The target was a glutaredoxin domain-containing protein from Bacillaceae, possibly a single domain of the full protein, and the binder was a nanobody (VHH).

Target sequence: MRHRNVEVFISDNCKQSEQVMDQLDKWNISYSVKNITNSPAVLKEMQAHSVYSTPLVLVNGEKVHGFQKNKLQQMLGLINRMHSSRTQFSY

Starting nanobody: EVQLVESGGGLVQPGGSLTLSCAASAMSLRLYPAAWYRQAPGKKRELVAGISRRGGTYYMDSVKGRFTISRDNAKNSVYLQMNSLRAEDTAVYYCATSNTSLTFTYGVWGQGTLVTVSS

The predicted pose of the binder on its target:
Amino acid sequence: MRHRNVEVFISDNCKQSEQVMDQLDKWNISYSVKNITNSPAVLKEMQAHSVYSTPLVLVNGEKVHGFQKNKLQQMLGLINRMHSSRTQFSY
Amino acid sequence: EVQLVESGGGLVQPGGSLTLSCAASAMSLRLYPAAWYRQAPGKKRELVAGISRRGGTYYMDSVKGRFTISRDNAKNSVYLQMNSLRAEDTAVYYCATSNTSLTFTYGVWGQGTLVTVSS
Repeated sequence: MRHRNVEVFISDNCKQSEQVMDQLDKWNISYSVKNITNSPAVLKEMQAHSVYSTPLVLVNGEKVHGFQKNKLQQMLGLINRMHSSRTQFSY
Repeated sequence: EVQLVESGGGLVQPGGSLTLSCAASAMSLRLYPAAWYRQAPGKKRELVAGISRRGGTYYMDSVKGRFTISRDNAKNSVYLQMNSLRAEDTAVYYCATSNTSLTFTYGVWGQGTLVTVSS
């Protein structure tokens, strides 16, 4: 159950699509890519989430539209970097 | 239909050079990591060189300084320049991409191009 299913809907020539992928790469997060360009089936799949522009990120089925770095960081469980200076209780 | 087509393999003398090409159709290569793999007779397929979406490169130790991976977005192609070729470089070379960012779990593969380094 530590499996993360991260899917990114992208299109060609989309700056925010590349920003999402760049940030996920920096975090070393595995993701799959679905490109809507020249693919009507992928476009329909994205639109079934009521999203009409790329990027769309699905984290275990929960959608993030556009490049929302802080939201992605929280959904992926990466917020521990925000607490790097705090002493943690050990059990 | 997404396809990768390798070309540029052939017979070459030790110390010689070859340029392998990998052309893609129905996908934009610049959006994906790409790599060259090779498989020599009796050996497992091994990663030779890789290039990230943002142009960062990786080389196996035995080819560093001799091989250069590059991409050309305008031609939708990835290349492997192979210099100072040695007998141990003899293998079938495969171009591959992945629709996953960090591993080749389910990737697009070409059919391979044979490189033979022999006198």

Residues are numbered sequentially along each chain, not by an antibody scheme. The site on the target combined a helix bearing M21 and the acidic E18, D22 and D25, the strand residues I10, S32 and V33, and a loop running from N28 to Y31. In the starting nanobody, CDR1 met I10 and E18 of the target, CDR2 lay against the helix, and CDR3 ran along the loop and the adjoining strand.

All structures and effects on binding were computed rather than measured. Each mutant carried one edit to the nanobody and was compared with the parent sequence, meaning the best design up to that point.

## Mutant 1: L31→F

The edit L31→F in CDR1 was predicted to impair binding and was discarded. Leucine had packed against target I10 and E18, whereas the mutant could not be placed reliably on the target. A rigid aromatic ring may have been too bulky for this spot between strand and helix.

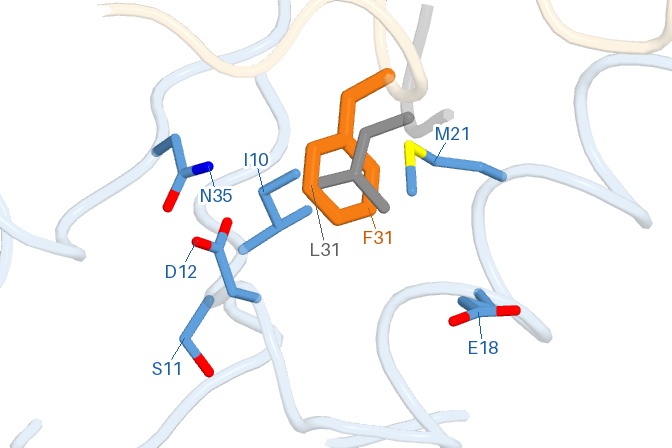
L31→F near target I10, E18 and M21, with the old side chain in gray, the new one in orange and target residues in blue. Only one of the repeated predictions is pictured each time, with dashes for its possible hydrogen bonds; the description keeps to bonds found in a majority of the models.

## Mutant 2: R30→Y

With R30→Y in CDR1, the design ranked lower than the parent sequence. Arginine had formed a salt bridge with target E18, and no dependable pose emerged with tyrosine. A neutral ring cannot pair charges with a carboxylate, which probably explained the loss.

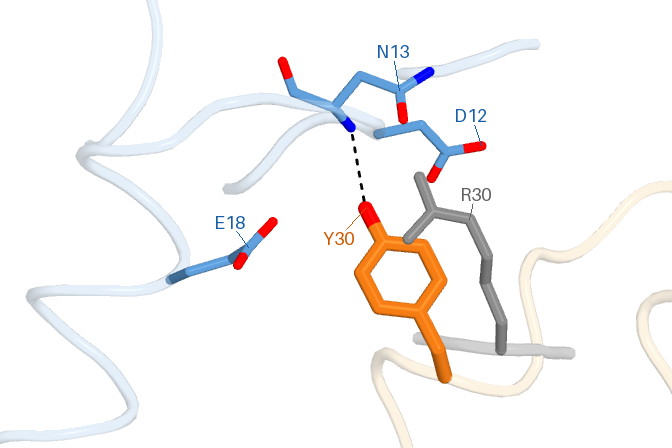
R30→Y beside target D12, N13 and E18.

## Mutant 3: S28→I

S28→I, also in CDR1, was expected to enhance affinity. Serine had only grazed target D12, but isoleucine packed against it, and binder R54 gained a contact with target K26. The larger, branched side chain plausibly filled space that serine left open. This mutant became the parent sequence.

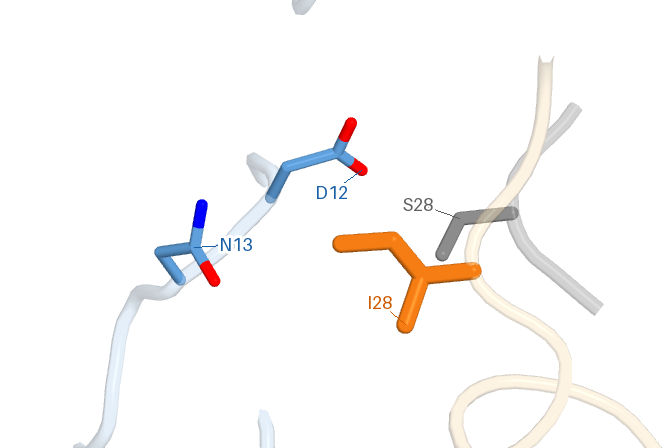
S28→I next to target D12 and N13.

## Mutant 4: S101→T

The predicted effect of S101→T in CDR3 was negative. Both residues packed against target Y31 and made a backbone-to-backbone hydrogen bond with it, but only serine also bonded to that backbone through its side chain. Threonine has a hydroxyl too, so its added methyl group may have prevented the necessary orientation.

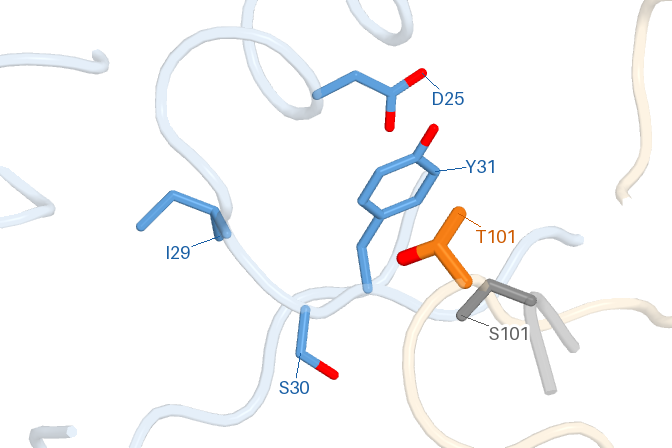
S101→T with target D25, I29, S30 and Y31.

## Mutant 5: Y32→E

Y32→E in CDR1 was predicted to impair binding severely. Tyrosine had hydrogen-bonded to target N35, and with glutamate the nanobody's position became uncertain. Although glutamate can accept hydrogen bonds, it is shorter and charged, and probably could not stand in for a hydroxyl held out on a ring.

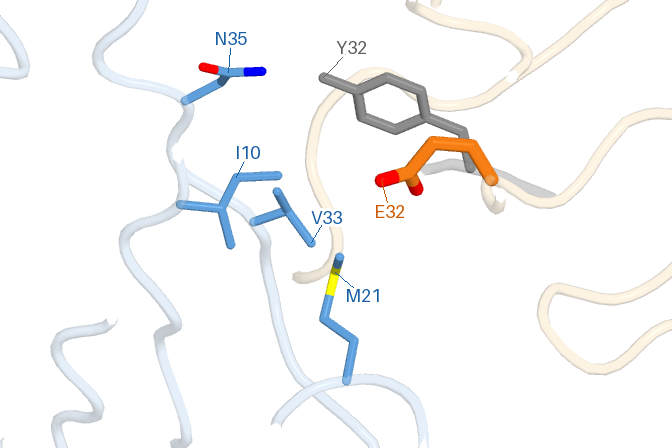
Y32→E, with the mutant laid onto the parent's pose, near target I10, M21, V33 and N35.

## Mutant 6: R53→Y

The CDR2 mutant R53→Y ranked far lower. Arginine had formed salt bridges with target D22 and D25 while packing against M21 and hydrogen-bonding to its backbone. The mutant gave no convincing complex, suggesting that a ring and hydroxyl could not replace a positive charge on this acidic helix.

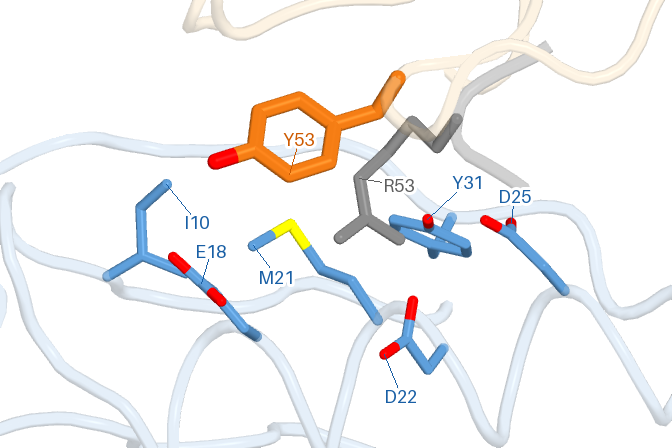
R53→Y facing target E18, M21, D22 and D25.

## Mutant 7: Y58→S

Y58→S in CDR2 was predicted to improve binding. Neither tyrosine nor serine touched the target consistently, so the contacts did not explain the gain. The edit joined S28→I in the parent sequence.

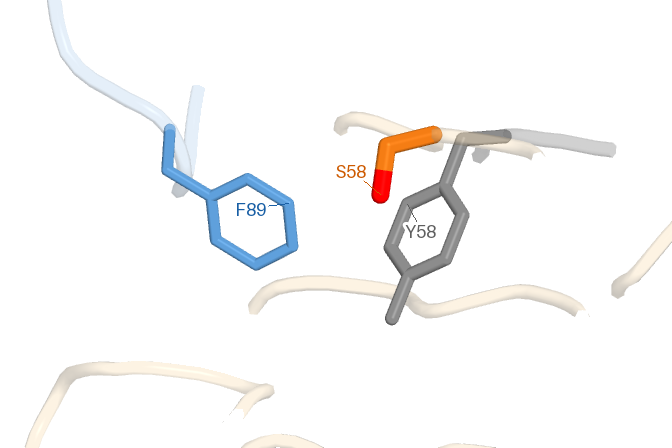
Y58→S shown with target F89.

## Mutant 8: Y32→S

The CDR1 edit Y32→S was expected to reduce affinity greatly. The parent sequence had a hydrogen bond from this position to target N35, whereas the mutant had no well-defined pose. Serine retained a hydroxyl, so this result and that for glutamate pointed to the reach and bulk of tyrosine as the likely requirement.

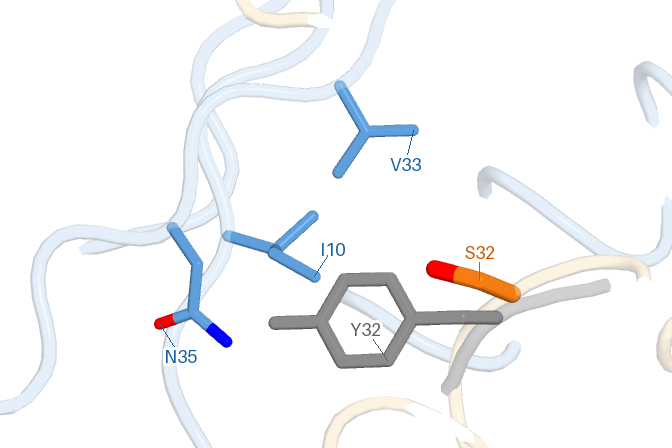
Y32→S near target I10, V33 and N35.

## Mutant 9: R30→H

For R30→H in CDR1, the predicted effect was strongly negative. Arginine had paired with target E18, and the histidine mutant could not be positioned with confidence. Histidine is shorter and mostly uncharged at neutral pH, so, like tyrosine, it probably could not sustain the salt bridge.

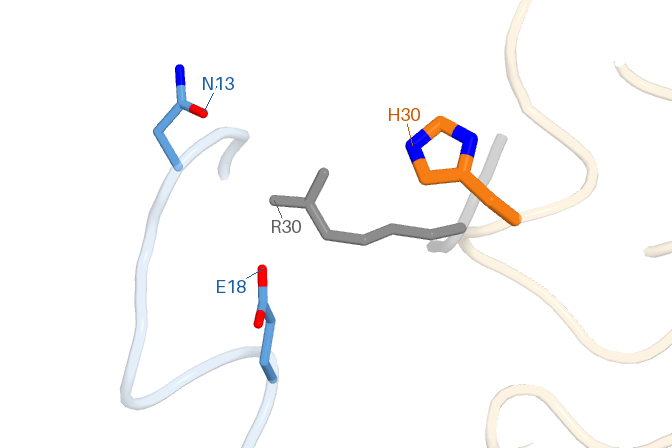
R30→H beside target N13 and E18.

## Mutant 10: S101→Q

S101→Q in CDR3 ranked lower than the parent sequence. As with threonine, the backbone pairing and packing with target Y31 survived, but the side-chain hydrogen bond to its backbone disappeared. Glutamine's polar group presumably sat too far out to take the place of the serine hydroxyl.

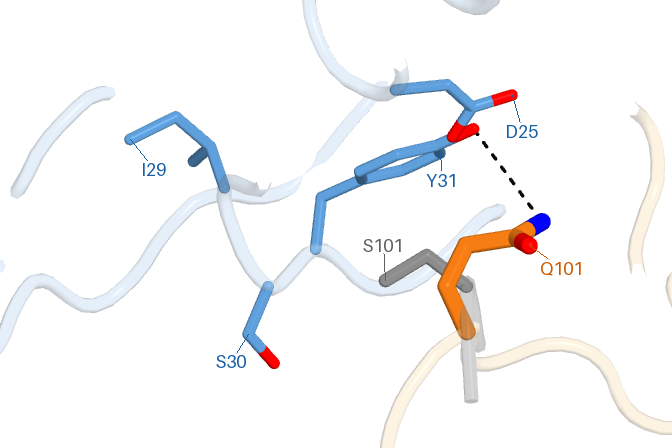
S101→Q alongside target D25, I29, S30 and Y31.

## Mutant 11: R54→Y

A large reduction in affinity was expected from R54→Y in CDR2. Arginine had rested against target D25 and K26, while tyrosine left the arrangement of the complex in doubt. Even without a salt bridge, a flexible, positive side chain may have suited this largely acidic helix better than a stiff ring.

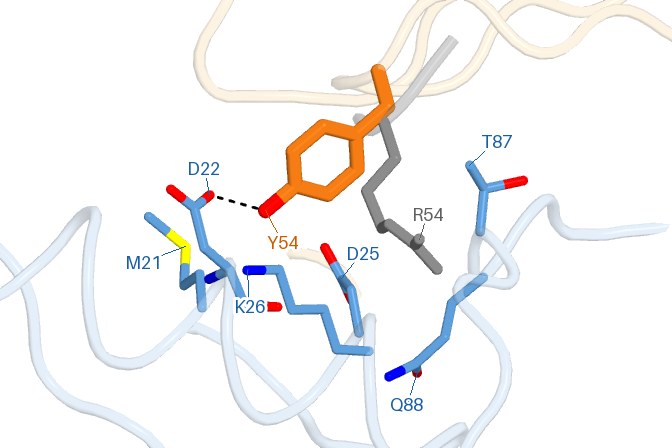
R54→Y near target M21, D22, D25 and K26.

## Mutant 12: S101→L

S101→L in CDR3 was predicted to impair binding sharply. Leucine kept neither serine's hydrogen bonds nor its packing with target Y31, and it found no lasting contact of its own. The neighboring binder residue T100 also lost its contact with target S32. A bulky, nonpolar side chain apparently could not fit where the two backbones approached closely.

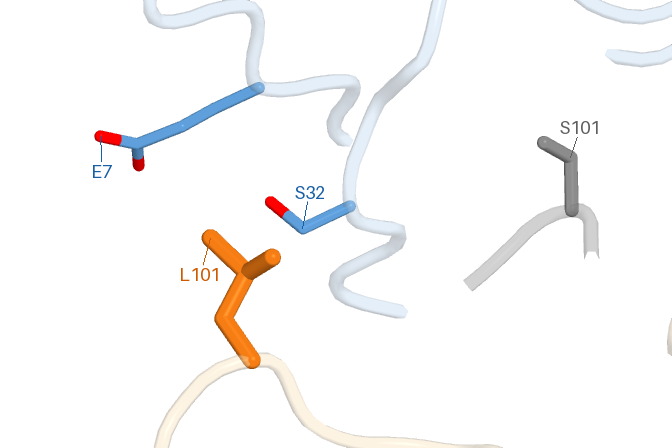
S101→L, with the parent nanobody laid onto the mutant's pose, near target E7 and S32.

## Mutant 13: R53→N

R53→N in CDR2 had a strongly negative predicted effect. Arginine had engaged target M21, D22 and D25, but no trustworthy pose was obtained with asparagine. Since neither a small amide nor a large ring had served here, the position seemed to need length and positive charge together.

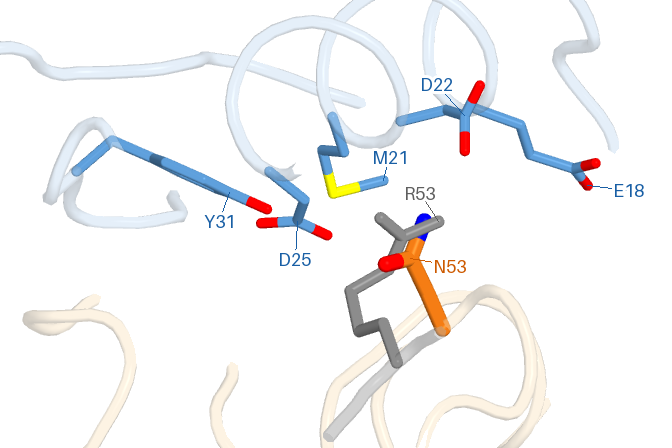
R53→N opposite target E18, M21, D22 and D25.

## Mutant 14: R54→D

The mutant carrying R54→D in CDR2 ranked far lower. Arginine's packing against target D25 and K26 was gone, and aspartate made no persistent contact in return. Binder L31 also lost its packing against target I10. Aspartate, like tyrosine, lacked arginine's flexible reach and positive charge, and it may also have been repelled by target D25.

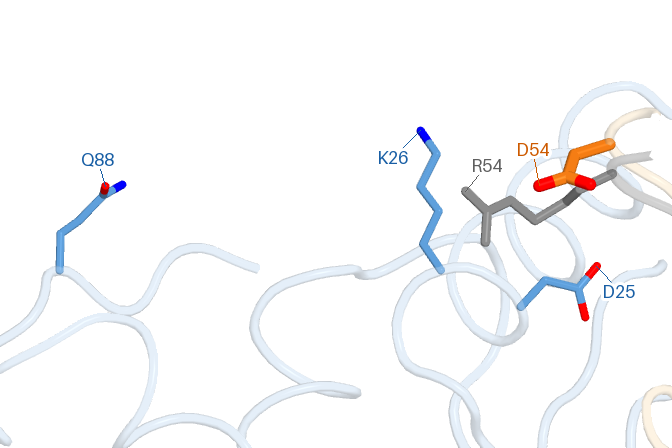
R54→D with target D25, K26 and Q88.

## Mutant 15: N99→S

N99→S in CDR3 was expected to reduce affinity. Asparagine and serine made the same backbone-to-backbone hydrogen bond with target V33. The side chain therefore appeared to matter in a way that the contacts did not reveal.

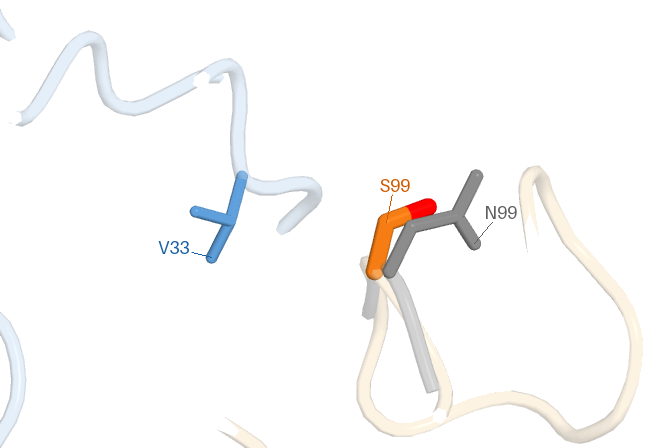
N99→S next to target V33.

## Mutant 16: L31→M

L31→M in CDR1 was predicted to impair binding greatly. In the parent sequence, leucine nestled against target I10, E18 and M21, whereas the methionine mutant had no reliable placement. Both methionine and phenylalanine are hydrophobic, so leucine's compact, branched shape was probably what suited this patch.

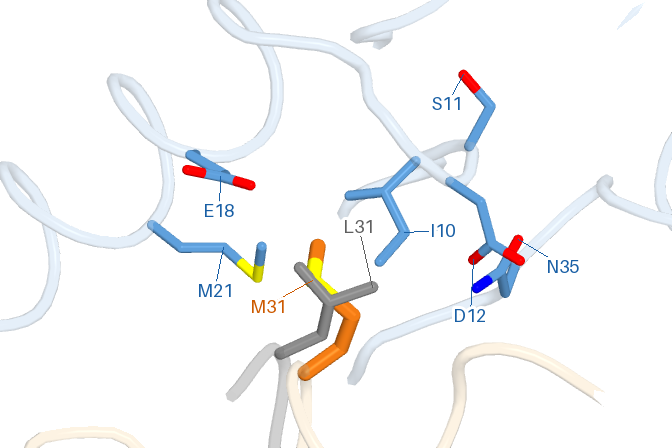
L31→M among target I10, D12, E18 and M21.

## Mutant 17: Y106→P

The predicted effect of Y106→P in CDR3 was positive, and the edit was kept. Neither residue stayed in contact with the target. Elsewhere in the loop, however, binder S101 gained a hydrogen bond to the backbone of target I29, and binder L102 packed against the same residue, as both had in the starting design. Proline restricts the backbone and may have favored a loop shape that allowed these contacts.

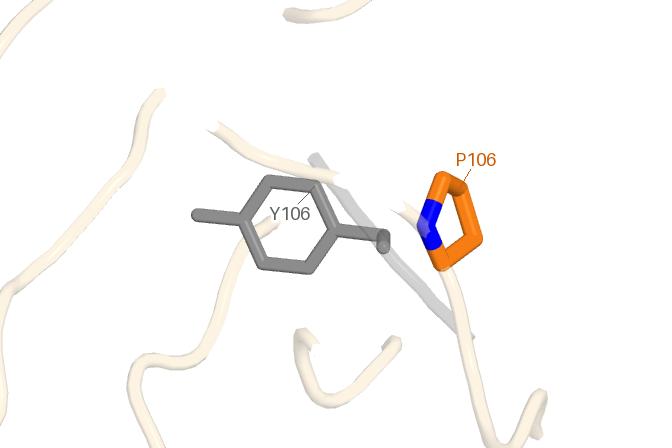
Y106→P, with no target residue close enough to be drawn.

## What the predictions favored

The best design overall carried S28→I, Y58→S and Y106→P. It ranked far higher than the starting nanobody, and its interface was predicted with confidence.

Final nanobody: EVQLVESGGGLVQPGGSLTLSCAASAMILRLYPAAWYRQAPGKKRELVAGISRRGGTSYMDSVKGRFTISRDNAKNSVYLQMNSLRAEDTAVYYCATSNTSLTFTPGVWGQGTLVTVSS

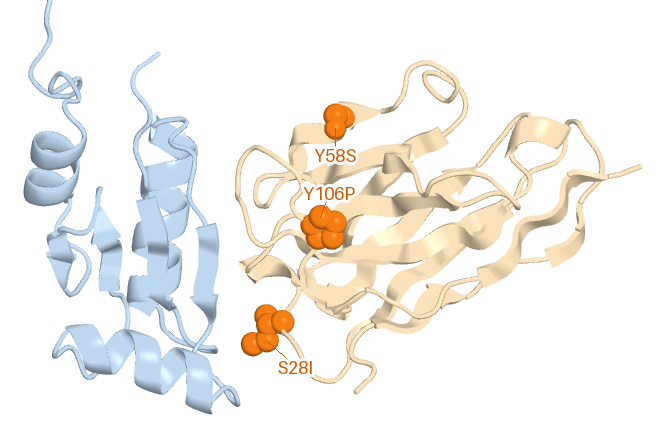
The whole final complex, with the target in pale blue, the nanobody in pale orange and the side chains that differ from the start as orange spheres.

Against the target's acidic helix, the predictions favored long, positive side chains: binder R30 paired with target E18, R53 bridged target D22 and D25, and R54 lay against target D25. In CDR1 they also favored isoleucine at 28 beside target D12, leucine at 31 against target I10 and M21, and tyrosine at 32 reaching target V33 and N35.

In CDR3, binder N99 and S101 paired with the target backbone at V33 and Y31, while binder T100 and L102 packed along the strand and loop. Asparagine was preferred to serine at 99, and position 101 was best served by serine's small side chain and hydroxyl. Outside the direct contacts, serine at 58 and proline at 106 were each favored over tyrosine.

The changes to avoid, according to these predictions, were neutral or acidic replacements for the interface arginines, shorter side chains at binder position 32 and larger ones at 101. Even conservative edits such as L31→M and S101→T ranked lower, suggesting that this target called for a particular shape as well as suitable chemistry.